# Mutating a nanobody against cytochrome c551

The target is cytochrome c551 from Thermoactinomycetaceae, and the binder is a nanobody. Every structure and binding outcome here is a computer prediction, not a measurement.

Target sequence: MRKGWGFAAGVLLLLAACAPQQGQEQNSEPASPKTVYNNNCASCHGGNLEGGAGPSLKKVGNRYSAKDIEQVIQNGKGQMPAQNQLSDQERSKLASWLAEKK

Starting nanobody: QVQLQESGGGLVQPGGSLRLSCAASGRISSNAIMSWFRQAPGKEREFVATAGPSPDYIFYADSVQGRFTVSRDNAKNTVYLQMNSLKPEDTAVYYCAIDQRGSSGRYERYWGQGTQVTVSS

Folding the sequences together gives this model.
């Protein structure tokens, strides 16, 4: 009786099978900043940062730090909506990438 | 209040062509920006092309440049995607989107339901 815990091992296998409900692998491997930009910004800012409905971002790093850009992305500014769909990592990487544009 | 309806998807062999359409209804601004995105199984939605309100407001993702052509008919509030030289990597659900200013004065995005494109031999 005290050694009957071996039968509980079969229950542990069933608990491991609960993983199917989270059967999505981590599908949020961080996309490159260029990909995040294209998916979230390019329709307004241009495929090459040249501007459109939003201003050109080709030299945005001359006027704004990465931290400044991150705040704009997170909160929006003027006609630009907040980009709340971005993860913290995506937003940080995107902001750093944009800050390099001088 | 804005509704988008994609059509034109289907099954095609590599090297083939398809033309997608997306008709917008409801209150559509003259400055609306119409775009195409796609989502392959297990991947995030990705940008494909944009047609803005002026003829020179056209952008493409690098992966489709030279093969795909976006256009729009403003009288019909419809955006098109001509897809040529299709590859298996182009297999995805294709979504159209509109960006236009809402009542808040900020741009708002609206999505269609998607149309399946499958490129397979």
């Amino acid at each position: 009786m005290r050694k009957g815990w071996g039968f509980a091992a079969g229950v542990l296998l069933l608990l491991a099978a609960c993983a199917p409900q989270q059967g999505q692998e981590q599908n949020s491997e961080p996309a490159s900043p260029k990909t995040v930009y294209n998916n979230n910004c390019a329709s307004c800012h241009g495929g090459n940062l040249e501007g459109g409905a939003g201003p050109s971002l080709k030299k945005v790093g001359n006027r704004y730090s990465a931290k400044d850009i991150e705040q704009v992305i997170q909160n929006g500014k003027g006609q630009m909506p907040a980009q709340n769909q971005l993860s913290d990592q995506e937003r940080s990487k995107l902001a750093s990438w944009l800050a390099e544009k001088k | 209040q804005v509704q988008l309806q994609e059509s034109g998807g289907g099954l095609v062999q590599p090297g083939g062509s398809l033309r997608l359409s997306c008709a917008a209804s409801g209150r559509i601004s003259s400055n609306a920006i119409m775009s195409w995105f796609r989502q392959a199984p297990g991947k995030e939605r990705e940008f494909v092309a944009t047609a803005g309100p002026s003829p020179d407001y056209i952008f493409y993702a690098d992966s489709v440049q030279g093969r795909f052509t976006v256009s729009r008919d403003n009288a019909k509030n419809t955006v098109y995607l001509q897809m040529n030289s299709l590859k298996p990597e182009d297999t995805a659900v294709y979504y159209c989107a509109i960006d236009q200013r809402g009542s808040s004065g900020r741009y708002e995005r609206y999505w269609g339901q998607g149309t399946q494109v499958t490129v397979s031999s």

Residues are numbered sequentially along each chain, not by an antibody scheme. In the nanobody's CDR2, Y57 hydrogen-bonds to the backbone of target S43 and A53, while F59 lies against target loop residues G46, G47 and E50. In CDR3, R101, R106 and Y107 gather around target Q79, also in a loop. Framework F47 meets the target's helical N38 and N39. Each trial mutates the best design so far, called the incumbent, and is compared with it.

1. Y57E is expected to weaken binding. The binder's tyrosine rests on target G52 and A53 and makes two hydrogen bonds, whereas glutamate only grazes those residues. A shorter, charged side chain seems a poor match for this exposed backbone.

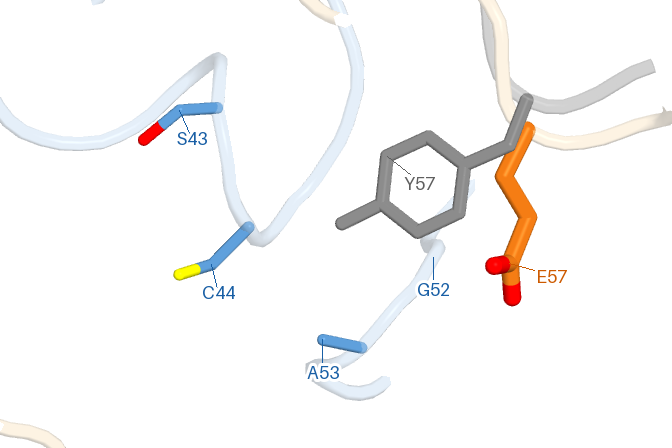
Y57E beside target S43, G52 and A53, with the old side chain gray, the new one orange and target residues blue. These views use one predicted model apiece and draw its polar contacts as dashes; the description keeps to bonds found in a majority of the models.

2. The Y57W variant is predicted to bind far more weakly than the incumbent. It has no reliable modelled pose, so its contacts cannot be read. The larger ring may not fit where tyrosine meets target G52 and A53.

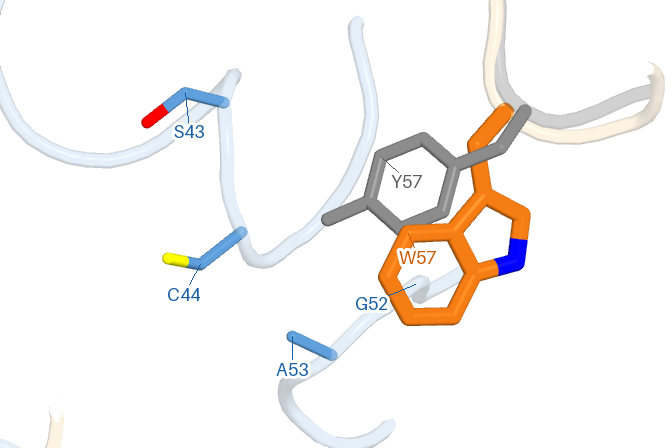
Y57W laid onto the earlier design's pose, near target S43, G52 and A53.

3. S35N modifies the binder's CDR1, and predicted affinity rises. Serine and asparagine both merely brush target S43, so their contacts do not explain the gain. S35N is carried forward in the new incumbent.

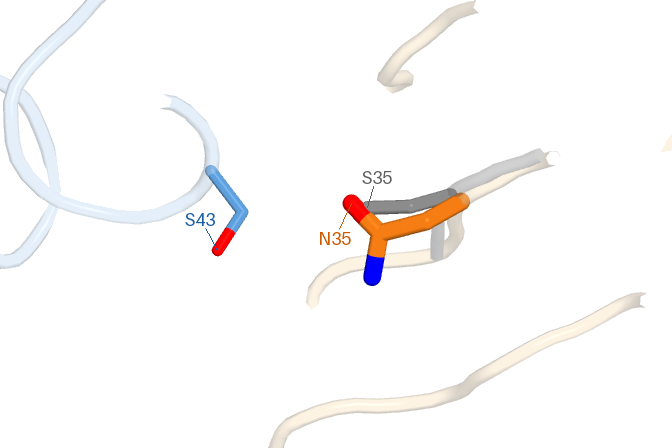
S35N beside target S43.

4. After N35D, the nanobody is expected to bind about as before. Aspartate gains a hydrogen bond to target S43, as does binder T50, but binder D99 loses its own. A serine can serve only so many partners, so the changes may cancel out. N35 stays.

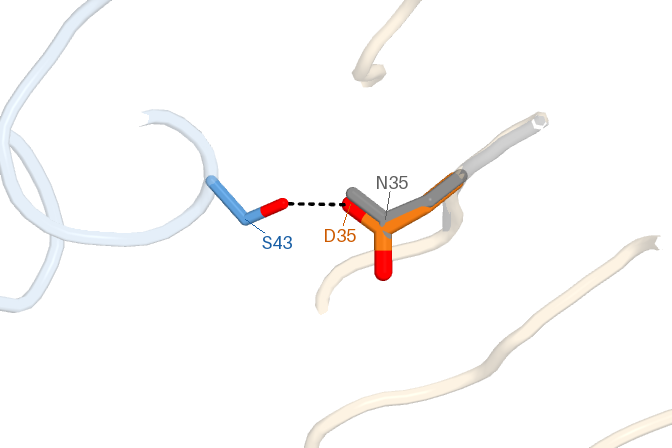
N35D beside target S43.

5. Y57F with G105S, set against the incumbent, is predicted to be far worse. Phenylalanine still covers target G52 and A53, but without a hydroxyl it loses the bonds to the backbone of S43 and A53. At binder position 105, both residues only skim target Q79. The missing hydroxyl is a plausible cause, although Y57E loses the same bonds at less cost, so G105S may contribute.

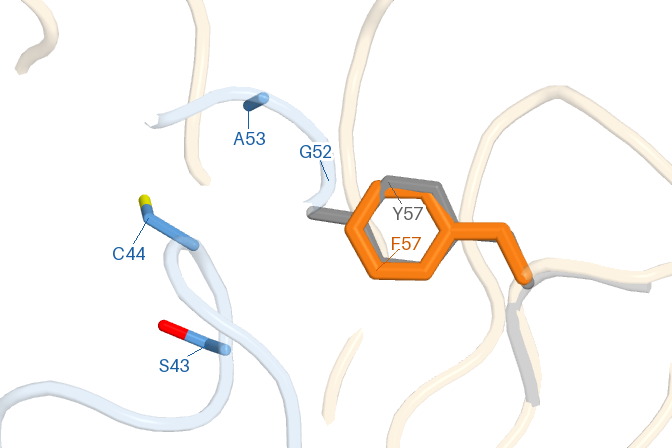
Y57F among target S43, C44, G52 and A53.

6. For R106K, the computed verdict is an equivalent binder. The incumbent's arginine hydrogen-bonds to the backbone of target N75, G78 and M80 and leans on G76 and Q79. Lysine keeps only the G78 bond and the Q79 contact, which suggests that the full network is dispensable. The incumbent is unchanged.

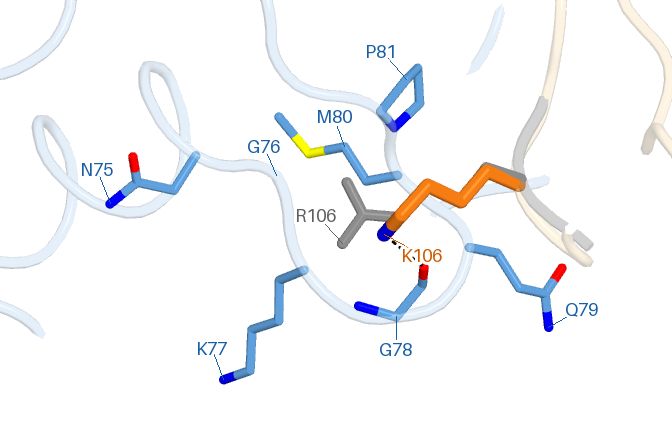
R106K along target residues N75 to P81.

7. F59L with R106E is expected to weaken binding greatly. No dependable pose emerges to show what becomes of either residue's contacts. Glutamate cannot donate hydrogen bonds to backbone carbonyls as arginine does, which may matter, but this trial alone cannot separate the mutations.

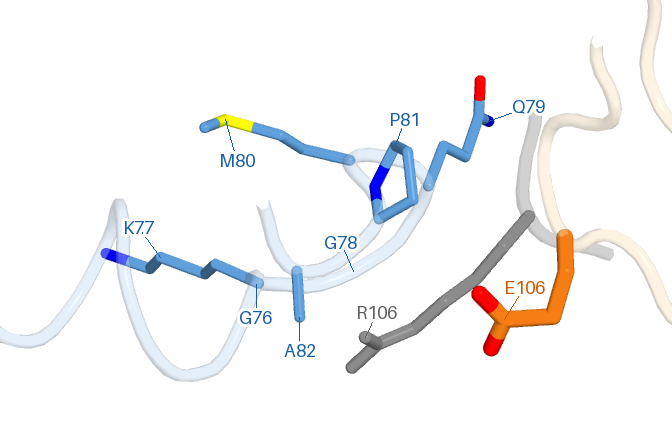
R106E laid onto the earlier design's pose, along target G76 to A82.

8. The R106G variant is predicted to bind more weakly than the incumbent. The bonds to target N75, G78 and M80 vanish, leaving a faint contact with Q79. Position 106 appears to need a side chain that reaches the target, and glycine may also loosen CDR3.

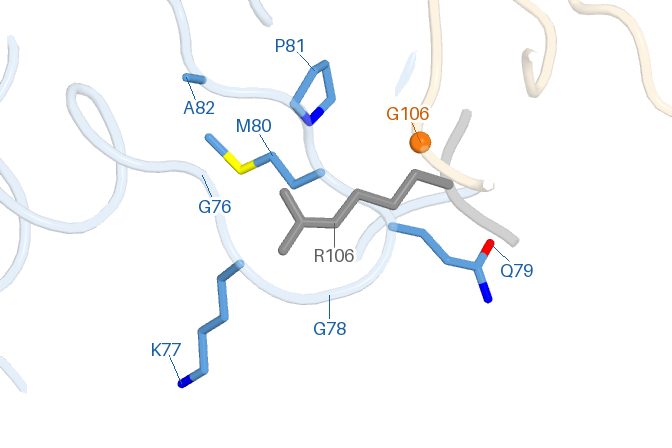
R106G along target G76 to A82.

9. F59H alters CDR2, and modelled affinity falls. In the incumbent, phenylalanine spreads over target A42, S43, G46 and G47. Histidine retains only G46 and adds a hydrogen bond to target E50. That polar bond apparently fails to make up for a hydrophobic side chain on this patch of small residues.

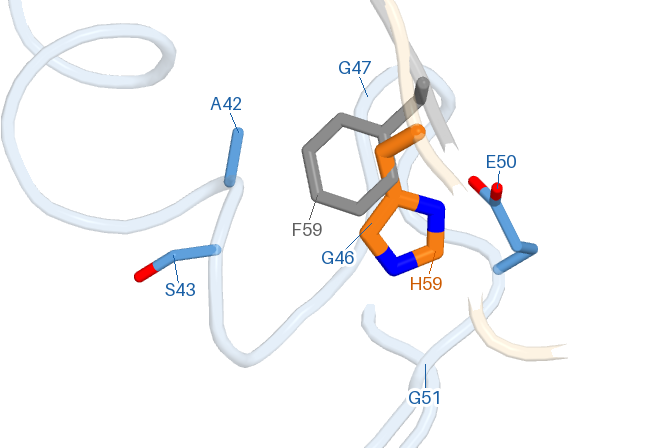
F59H near target A42, S43, G46, G47 and E50.

10. After Y57P, the nanobody is expected to bind more loosely. Proline loses the bonds to target S43 and A53 and scarcely reaches E50 and G51. Binder I33 now meets target C44, and binder D56 meets target G52, but these gains seem too small to replace the tyrosine.

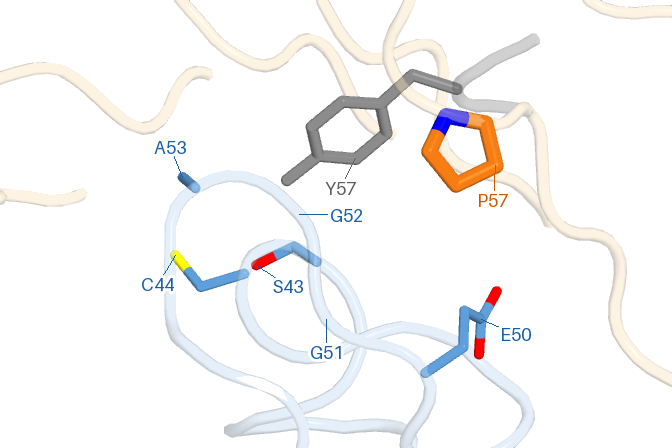
Y57P near target S43, C44 and E50 to A53.

11. Y107R, compared with the incumbent, is predicted to be far worse. Tyrosine pairs backbone to backbone with target Q79 and lies against Q79 and P81. With arginine the pose shifts: the new residue bonds to target N40 and the backbone of A82, and touches P81 and Q85. Other contacts form, but binder Y57 loses its hold on target G52 and A53. The cost may therefore extend well beyond the mutated site.

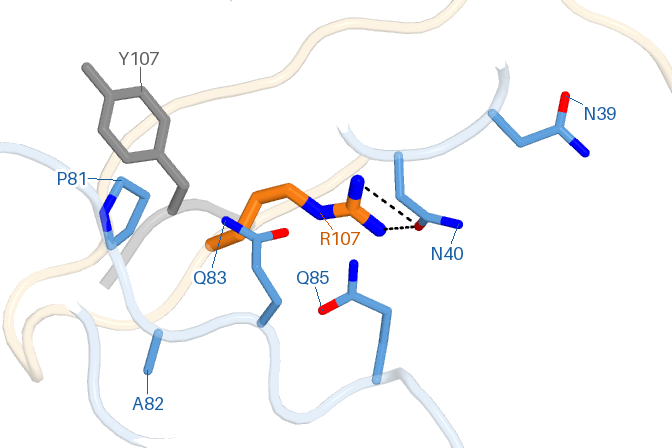
Y107R with the old binder laid onto the new pose, near target N40, P81, A82 and Q85.

12. For F59L alone, the verdict is about the same predicted binding. Leucine keeps contact with target A42 and G46 while giving up S43 and G47, so hydrophobic character may matter more than a ring. This also points to R106E, alone or in combination, as the problem in trial 7. F59 stays.

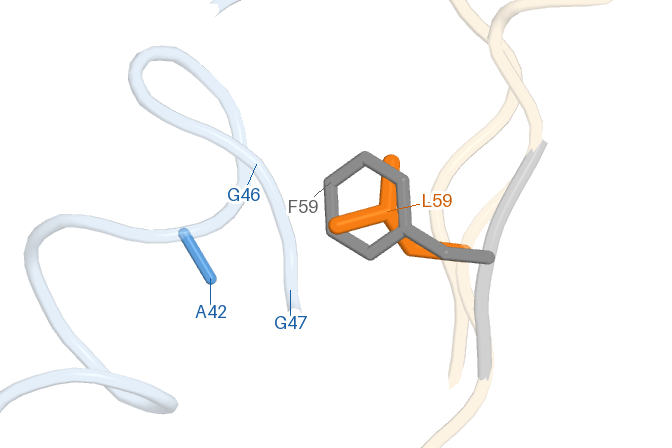
F59L with the old binder laid onto the new pose, near target A42, G46 and G47.

13. F59N with D99Q is expected to weaken binding sharply. The variant cannot be placed on the target with confidence. One mutation makes a hydrophobic contact residue polar, and the other replaces a CDR3 aspartate that bonds to target S43. Either or both could be responsible.

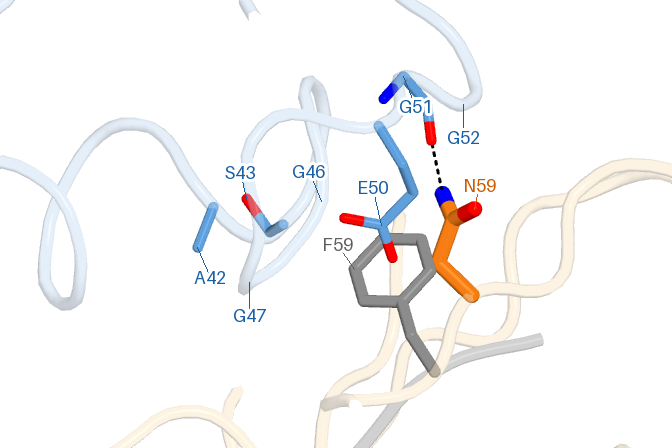
F59N near target A42, S43, G46, G47 and E50.

14. The variant with R101P and R106I is predicted to bind more strongly than the incumbent. Proline gives up the contact with target Q79 and makes no lasting one of its own. Isoleucine trades arginine's hydrogen bonds for nonpolar contact with target P81, and binder G105 gains a backbone hydrogen bond to target Q79. Better packing or a stiffer CDR3 could explain the gain, but neither mutation is tested alone. Both join S35N in the new incumbent.

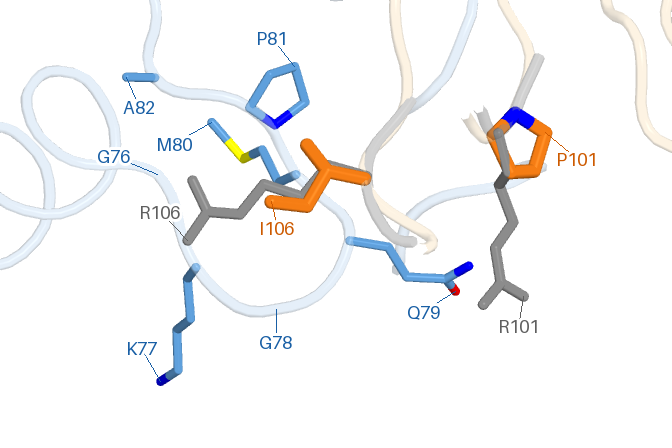
R106I and R101P along target G76 to A82.

15. G105F and Y107F together modify CDR3, and predicted affinity falls. Both positions keep their backbone bonds to target Q79, F107 still rests on target A53 and Q79, and F105 adds contact with Q79. These contacts do not explain the loss, which might reflect the missing glycine flexibility or tyrosine hydroxyl.

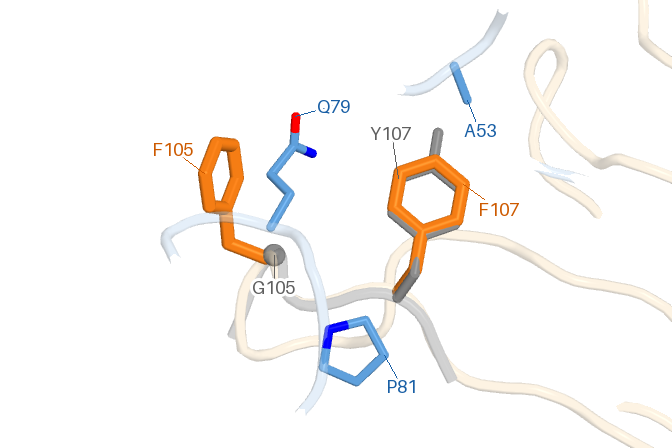
Y107F and G105F near target A53, Q79 and P81.

16. After I106F, the nanobody is expected to bind more loosely. Phenylalanine touches target G78 and Q79 as well as P81, isoleucine's partner. Wider contact need not mean a better fit, and the compact, branched side chain may suit this loop better. I106 stays.

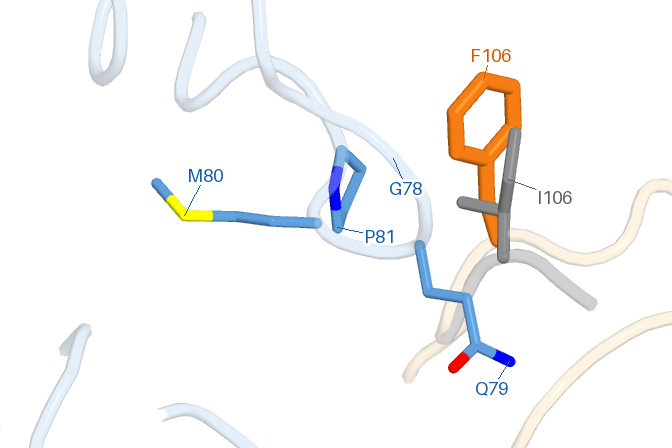
I106F with the old binder laid onto the new pose, near target G78 to P81.

The best design overall comes from trial 14 and carries S35N, R101P and R106I. It is predicted to bind far better than the starting nanobody, with moderate confidence in the modelled interface.

Final nanobody: QVQLQESGGGLVQPGGSLRLSCAASGRISSNAIMNWFRQAPGKEREFVATAGPSPDYIFYADSVQGRFTVSRDNAKNTVYLQMNSLKPEDTAVYYCAIDQPGSSGIYERYWGQGTQVTVSS

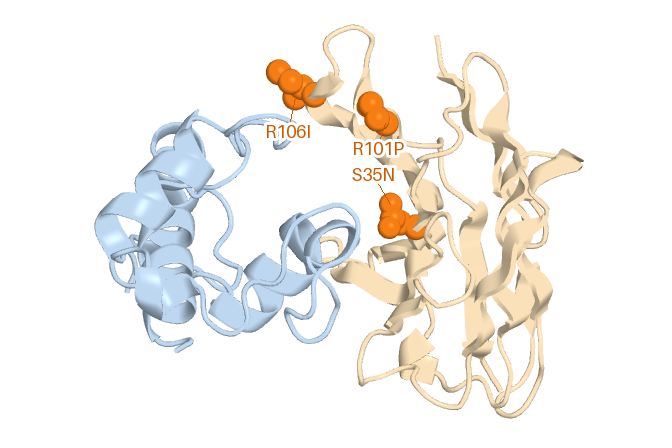
The whole final complex, with the target pale blue, the binder pale orange and the side chains that differ from the start as orange spheres.

For this target, the predictions favor a binder that holds both the region around target S43 and the loop around Q79. In CDR2 they favor tyrosine at 57, whose hydroxyl reaches the target backbone, and hydrophobic phenylalanine or leucine at 59, over target G46. Binder D99 and R109 add hydrogen bonds to target S43. Nearby, at binder position 35, asparagine does better than serine, and aspartate does about as well as asparagine.

In CDR3 the predictions favor P101 together with I106, which rests on target P81, while G105 and Y107 bond through their backbones to target Q79. They argue against replacing Y57, against histidine at 59, against arginine at 107, and against glycine, phenylalanine and probably glutamate at 106. Substitutions at 99 and 105 appear only in unfavorable pairs, so their individual effects remain uncertain.